# Nanobody edits at the interface with MG268

The target was the uncharacterized protein MG268 from *Mycoplasma genitalium*.

Target sequence: MQLKKPHFQPNKIANCIVIGGMIALGKTTIANTLANHIQAAKVVCELETNDQLVELLLAKMYERSDELLYSPLFQLYFTLNRFGKYQNNCNTINPTIFDRSIFEDWLFAKHNIIRPAVFSYYNQLWNRLAKELVNKHGVPNLYVILDGDWKLFEKRLFMRNRKVEIDNFTKNQLYFQNLHRVYTGFMEAVCNDFGINYCIIDAKLPIVTIIKMILEKLKLQKLDWKFI

Starting nanobody, numbered sequentially along the chain: QWQLVESGGGLVQAGGSLRLSCTASGFTLGNYYMAWYRQTAGNEREWVAFISIHDRTGYAKSVKGRFTISRDNAKNTVYLQMNSLKPEDTAVYYCATFDILENRPIPRHWGQGTPVTVSS

Modelled complex:
Amino acid sequence: MQLKKPHFQPNKIANCIVIGGMIALGKTTIANTLANHIQAAKVVCELETNDQLVELLLAKMYERSDELLYSPLFQLYFTLNRFGKYQNNCNTINPTIFDRSIFEDWLFAKHNIIRPAVFSYYNQLWNRLAKELVNKHGVPNLYVILDGDWKLFEKRLFMRNRKVEIDNFTKNQLYFQNLHRVYTGFMEAVCNDFGINYCIIDAKLPIVTIIKMILEKLKLQKLDWKFI
Amino acid sequence: QWQLVESGGGLVQAGGSLRLSCTASGFTLGNYYMAWYRQTAGNEREWVAFISIHDRTGYAKSVKGRFTISRDNAKNTVYLQMNSLKPEDTAVYYCATFDILENRPIPRHWGQGTPVTVSS
């Protein structure tokens, strides 16, 4: 029996690293610190929350309360934005470190697009975009998946002293709990499906230790990067 | 040590007007999306109005044309001008900041609320 490769060519390498993980696990700090250890590396930040198109979509979502139309468009905006950032910043002479990527957006869209039929259309678009990205631009040299437990996430992001607001927070807490439960397994599956080298790193480790682990993984790849 | 403090609520007759204020301390309000919510007893908080850092606004259908959200960044304050008030507008009004986290708008900071009663 012959194992079929994906319909893309995962051997193409995009001269980049992606730092992935749930919010509050230190992705941005790790990306910036890692860039200081790789000569001429640049960091491409996560999505700008101040984008005027985002603001327009937010206003329409609130004005209409219509998850059928504007919620899926909101998710597609993030997918296209991350697609564009990767396309425009990978394969440069100098290494690029991304703070997240399109490969994570499927999971967020799955948990934000309630109607299965609508999600089915998103899924088709996401798959087309992800395959095109890999085929035309390649996969990251390394995908770093930061892993943390719910207690770490809760301490860094949510309520330390406001019990009275727990009921209003319940829908959003469940959202983050559900994502946190499946994130690492999902990212592992996506990396395997696209032939992306990855590592899972405990986000509770000191940053110095996390950076050392990432650098050791990169040095095994025989890159022409200069490590500092 | 951040705070959001609502003020300007009270008792008003139907057809009247109120102006709510929400002042932030311990953080810069202009760095956040801002919204007003309201809550009646036994119900979830309902979104009323939204303002972005670029002054794009949105309103719930029930208040559109009657309510106006605005912001004064120099005073670190958001306002809700409520005109043509109806008994159905009776609620505790809350201001909130929110961020987009994991591709979803998530409330981050809440005020304590200011009650508004519209008598018939």

Every structure here was modelled rather than measured, and every binding outcome is a prediction drawn from those models.

## Trial 1: F98Y and L101V

The paired CDR3 edits F98Y and L101V reduced predicted binding relative to the starting design. Binder F98 had rested against target L58 and Y62, and binder L101 against target I23 and F176. The variant could not be placed reliably, so the added hydroxyl, the shorter aliphatic side chain or both may have been responsible.

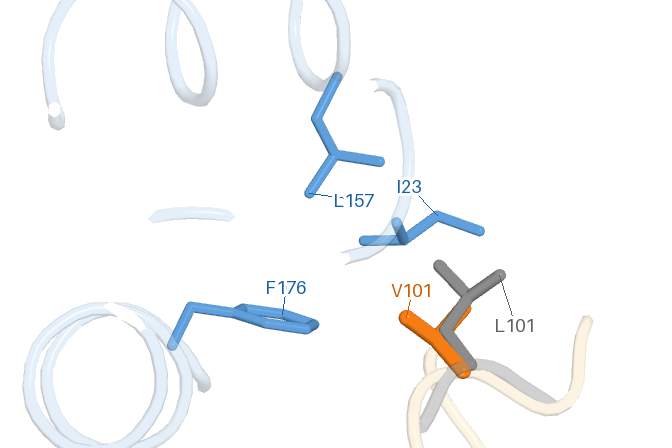
L101V near target I23, L157 and F176, with the old side chain gray, the new one orange and target residues blue. In every panel, a dashed line is a polar contact in that particular model; the discussion ignores those that don't recur across predictions.

## Trial 2: I100L and E102G

Combining I100L and E102G in CDR3 left predicted binding essentially unchanged. The leucine kept contact with target F74 and exchanged F78 for L47 and L58. Glycine gave up the glutamate's salt bridge to target R100 and its extensive packing, although its backbone hydrogen-bonded to target N112 and Y175. New contacts, including those of binder W2, may have offset the loss. Neither edit was kept.

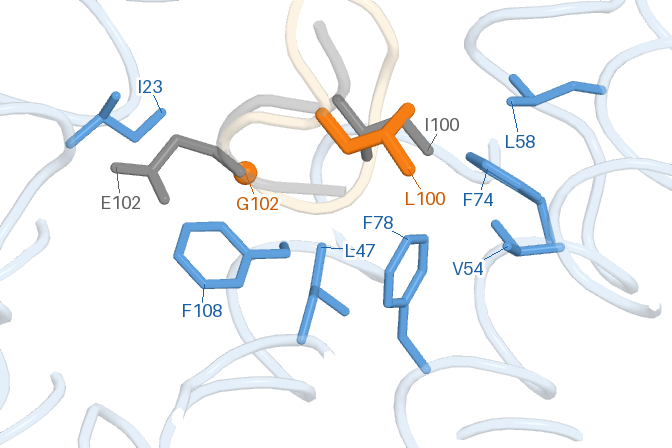
I100L and E102G among target I23, L47, L58, F74, F78 and F108.

## Trial 3: S52H and I53T

With S52H and I53T in CDR2, the nanobody was predicted to bind more weakly. The serine had hydrogen-bonded to target E55, which the isoleucine only grazed. Histidine may have been too large for the serine's place, but no dependable pose emerged and neither edit was tested alone.

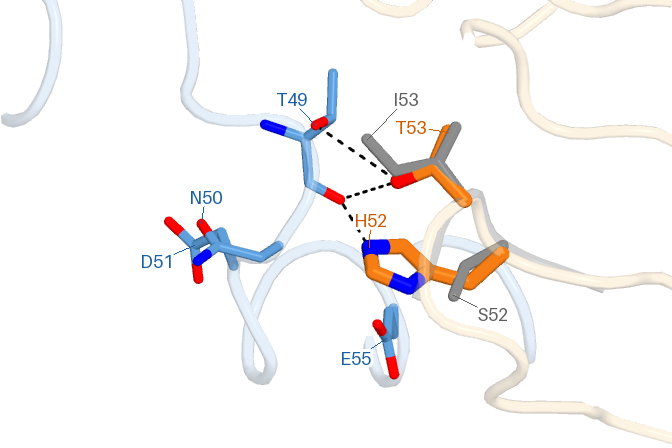
S52H and I53T near target T49, N50, D51 and E55, with the old binder laid onto the new pose.

## Trial 4: Y59R

Y59R in CDR2 was predicted to be neutral and was not retained. Tyrosine and arginine alike only brushed target E63, suggesting that this side chain was too peripheral for the added charge to matter.

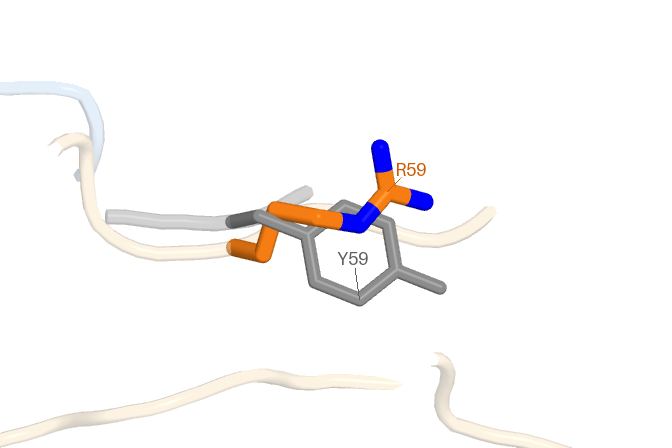
Y59R, with no target residue close enough to be drawn.

## Trial 5: N103W

The CDR3 edit N103W was predicted to be deleterious. The asparagine had hydrogen-bonded to target Q75, R82 and D105 while lying against F78 and F108. Tryptophan probably could neither fit this space nor reproduce the amide's bonds, though the model gave no trustworthy pose to confirm this.

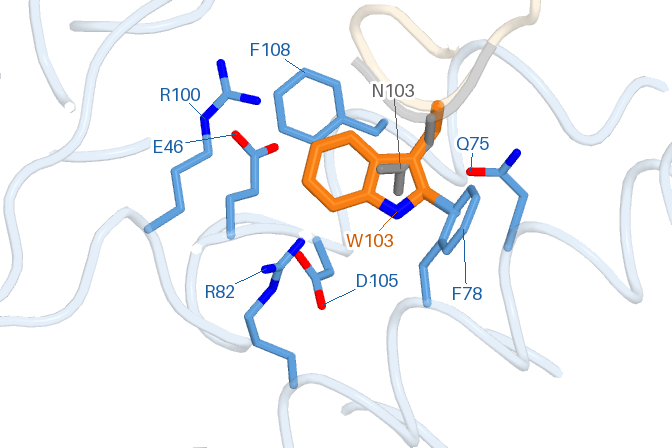
N103W among target Q75, F78, R82, D105 and F108.

## Trial 6: D99E and R108T

Together, D99E and R108T in CDR3 improved predicted binding, and this variant replaced the starting design as the current lead. The aspartate had lacked a steady partner, whereas glutamate, one methylene longer, formed a salt bridge with target R160. Binder position 108 touched the target only lightly before and after. The extra reach offered a plausible explanation, but the two contributions were not separated.

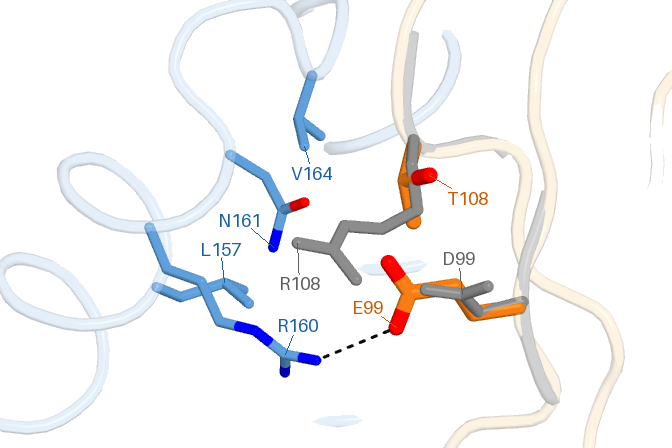
D99E and R108T beside target L157, R160, N161 and V164.

## Trial 7: P107T

P107T in CDR3 reduced predicted binding compared with the current lead. Proline had skimmed target N172, and threonine similarly skimmed N168. Farther away, binder H54 lost its hydrogen bond to target E55, and binder K64 its salt bridge to target E63. The rigid proline may have mattered mainly for loop shape.

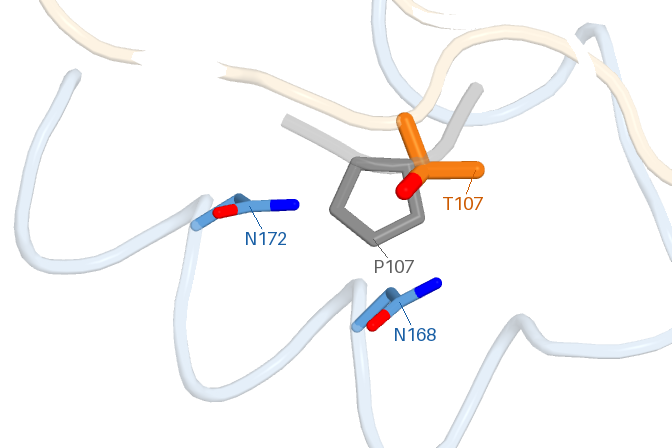
P107T near target N168 and N172.

## Trial 8: T108F

The T108F variant was predicted to bind more weakly. Its new CDR3 ring settled against target N161 and V164, which threonine had scarcely reached, but binder H54 lost target E55 and binder L101 lost target I23. Accommodating bulk at this edge may have disturbed more useful contacts.

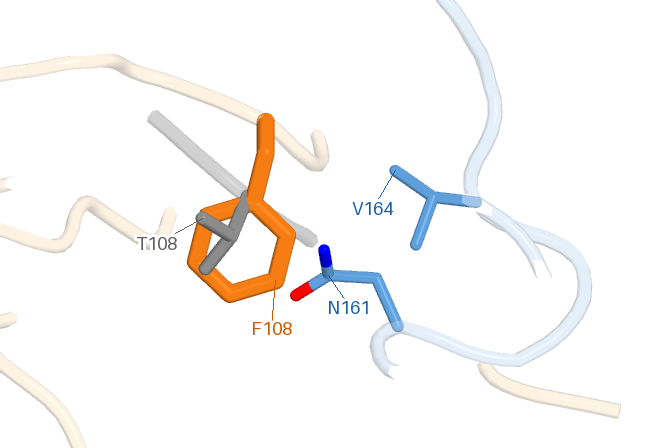
T108F beside target N161 and V164.

## Trial 9: E102G

Made alone in the current lead, E102G was predicted to be deleterious. The glutamate had nestled among target M22, I23, F108, Y175, F176 and L179, pairing with R100 and hydrogen-bonding to the I23 backbone. Glycine made only glancing contacts, and the pose shifted. The side chain apparently helped position the nanobody. Its removal had been tolerated in trial 2, possibly because of I100L or the different residues at binder positions 99 and 108.

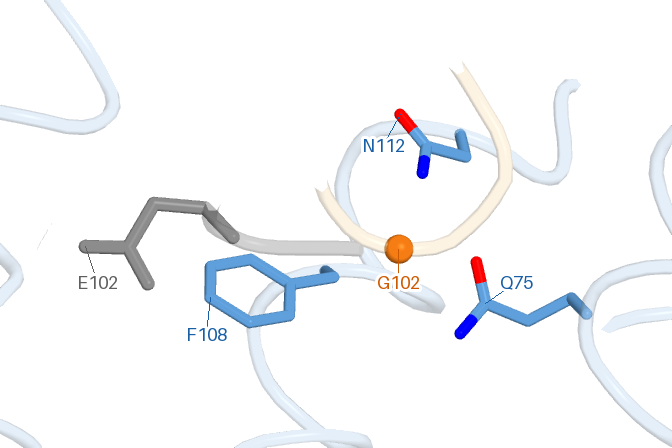
E102G near target Q75, F108 and N112, with the old binder laid onto the new pose.

## Trial 10: E102G and P105I

Pairing E102G with P105I in CDR3 greatly reduced predicted binding. The glutamate's interactions disappeared and the pose moved again. Isoleucine kept the proline's contacts with target L58 and Y62 but lost M61. Introducing a glycine while removing a proline may have left the loop too flexible.

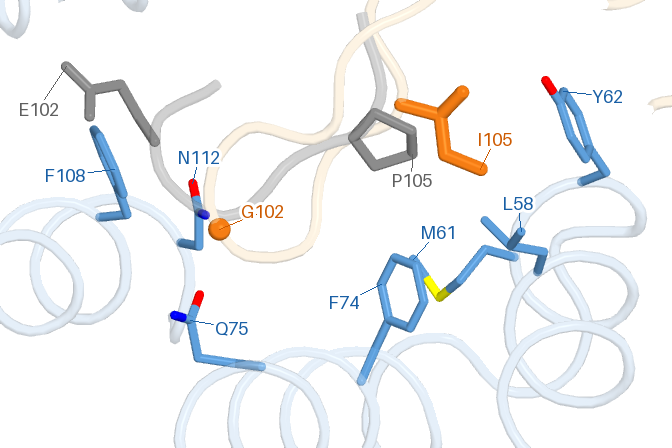
E102G and P105I near target L58, M61, Y62, Q75 and F108, with the old binder laid onto the new pose.

## Trial 11: P107V

Predicted binding was reduced by P107V. Valine, like proline, hardly touched target N172, but nearby binder P105 lost contact with target M61 and Y62. Polar and nonpolar replacements of similar size had now both fared worse, which pointed to a conformational role for the proline.

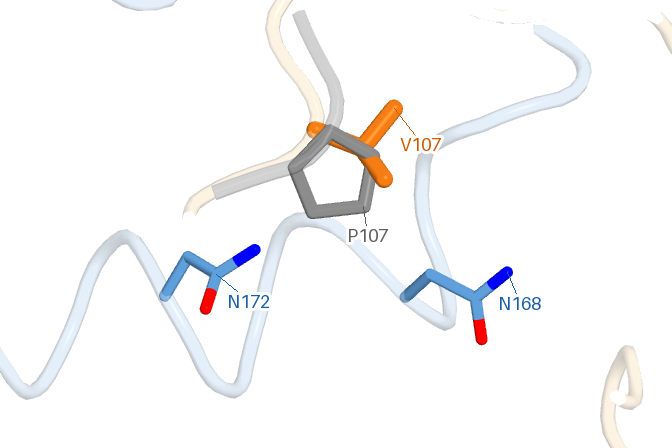
P107V near target N168 and N172.

## Trial 12: R56I

R56I in CDR2 greatly improved predicted binding and was carried into the current lead. Arginine had formed a salt bridge with target E55. Isoleucine instead lay against target Q52, E55 and L56, and binder H54 also gained contact with target Q52. A compact nonpolar side chain seemed to suit this helical surface. The lost charge pair may have been worth little, since binder S52 and H54 already supplied hydrogen bonds to target E55.

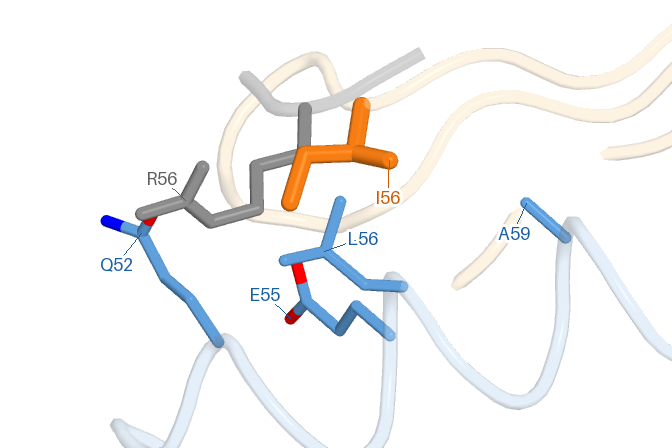
R56I beside target Q52, E55, L56 and A59.

## Trial 13: G58A

With G58A in CDR2, the nanobody was predicted to bind slightly more tightly, and the edit joined the current lead. Alanine made close contact with target A59 and E63, which glycine had only approached. Its methyl group probably filled a small gap.

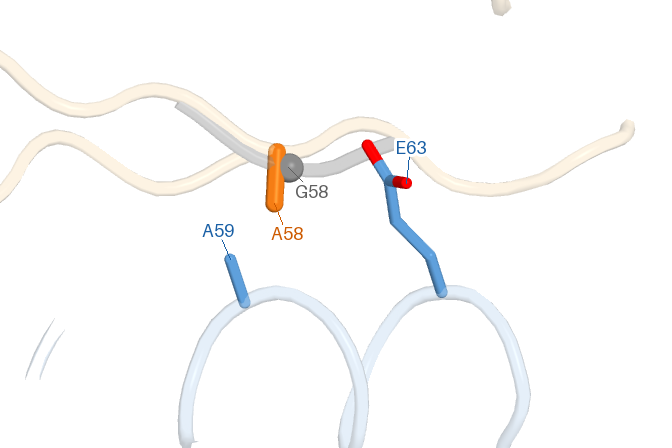
G58A beside target A59 and E63.

## Trial 14: E102Y

E102Y reduced predicted binding. Tyrosine preserved much of the glutamate's packing and the hydrogen bond to the target I23 backbone, but lost the salt bridge to target R100 and the contacts with Y175. Aromatic bulk appeared to be an inadequate substitute for the charge.

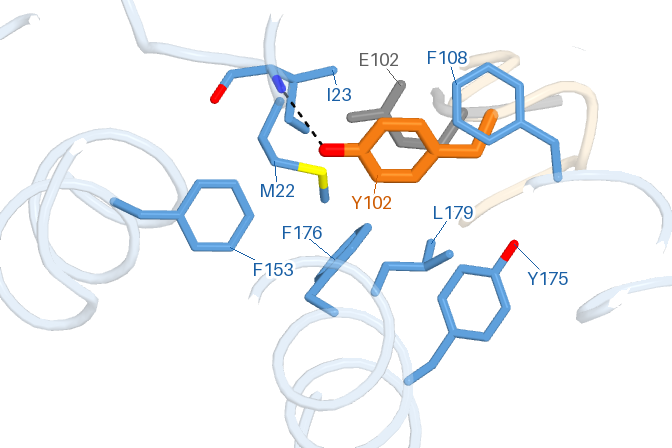
E102Y among target M22, I23, F108, Y175, F176 and L179.

## Trial 15: E102D

E102D was predicted to be neutral, and the current lead kept its glutamate. Aspartate retained the salt bridge to target R100, the hydrogen bonds to I23 and Y175, and most of the packing. Set beside the tyrosine result, this suggested that the carboxylate mattered more than side-chain length.

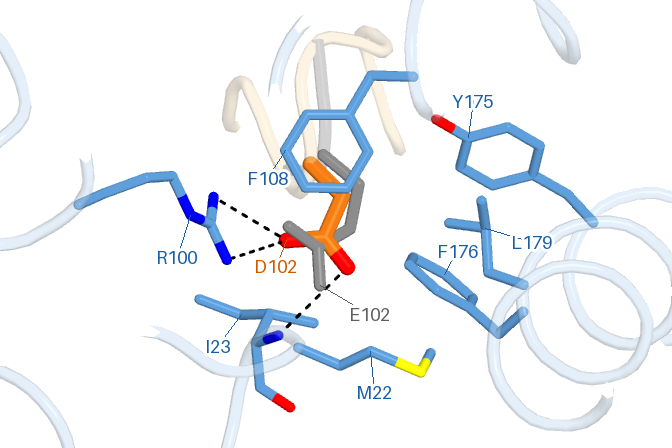
E102D among target M22, I23, R100, F108, Y175 and F176.

## The final design

The best design in the series carried R56I, G58A, D99E and R108T, and was predicted to bind far more tightly than the starting nanobody.

Final sequence: QWQLVESGGGLVQAGGSLRLSCTASGFTLGNYYMAWYRQTAGNEREWVAFISIHDITAYAKSVKGRFTISRDNAKNTVYLQMNSLKPEDTAVYYCATFEILENRPIPTHWGQGTPVTVSS

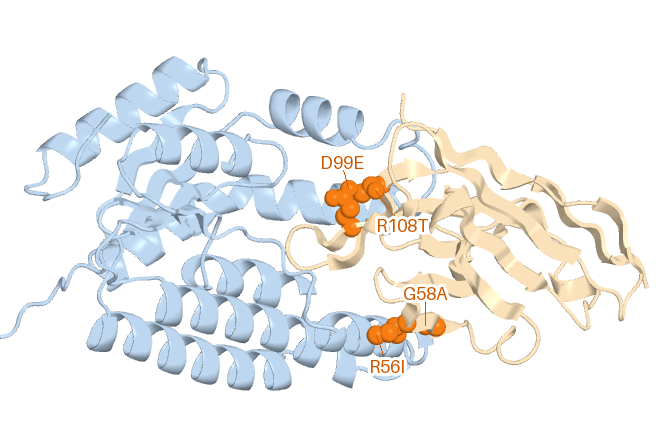
The final complex, with the target pale blue, the binder pale orange and side chains that differ from the start as orange spheres.

## What MG268 wants from a binder

The predictions favored a CDR3 that met polar partners amid nonpolar packing. An acidic residue of either length at binder position 102 paired with target R100, and asparagine at binder position 103 bonded to target Q75, R82 and D105. Binder F98, I100, L101, P105 and I106 supplied the surrounding hydrophobic contacts. Binder E99, reaching target R160, was favored in combination with binder T108.

In CDR2, the models favored isoleucine at position 56 and, more modestly, alanine at 58, both lying along a target helix, with binder S52 and H54 hydrogen-bonding to target E55.

The predictions disfavored large aromatic residues at binder positions 102, 103 and 108, threonine or valine in place of P107, and the pairs F98Y with L101V and S52H with I53T. Glycine at 102 was tolerated only alongside I100L in the starting design, so keeping a carboxylate there was the safer predicted choice.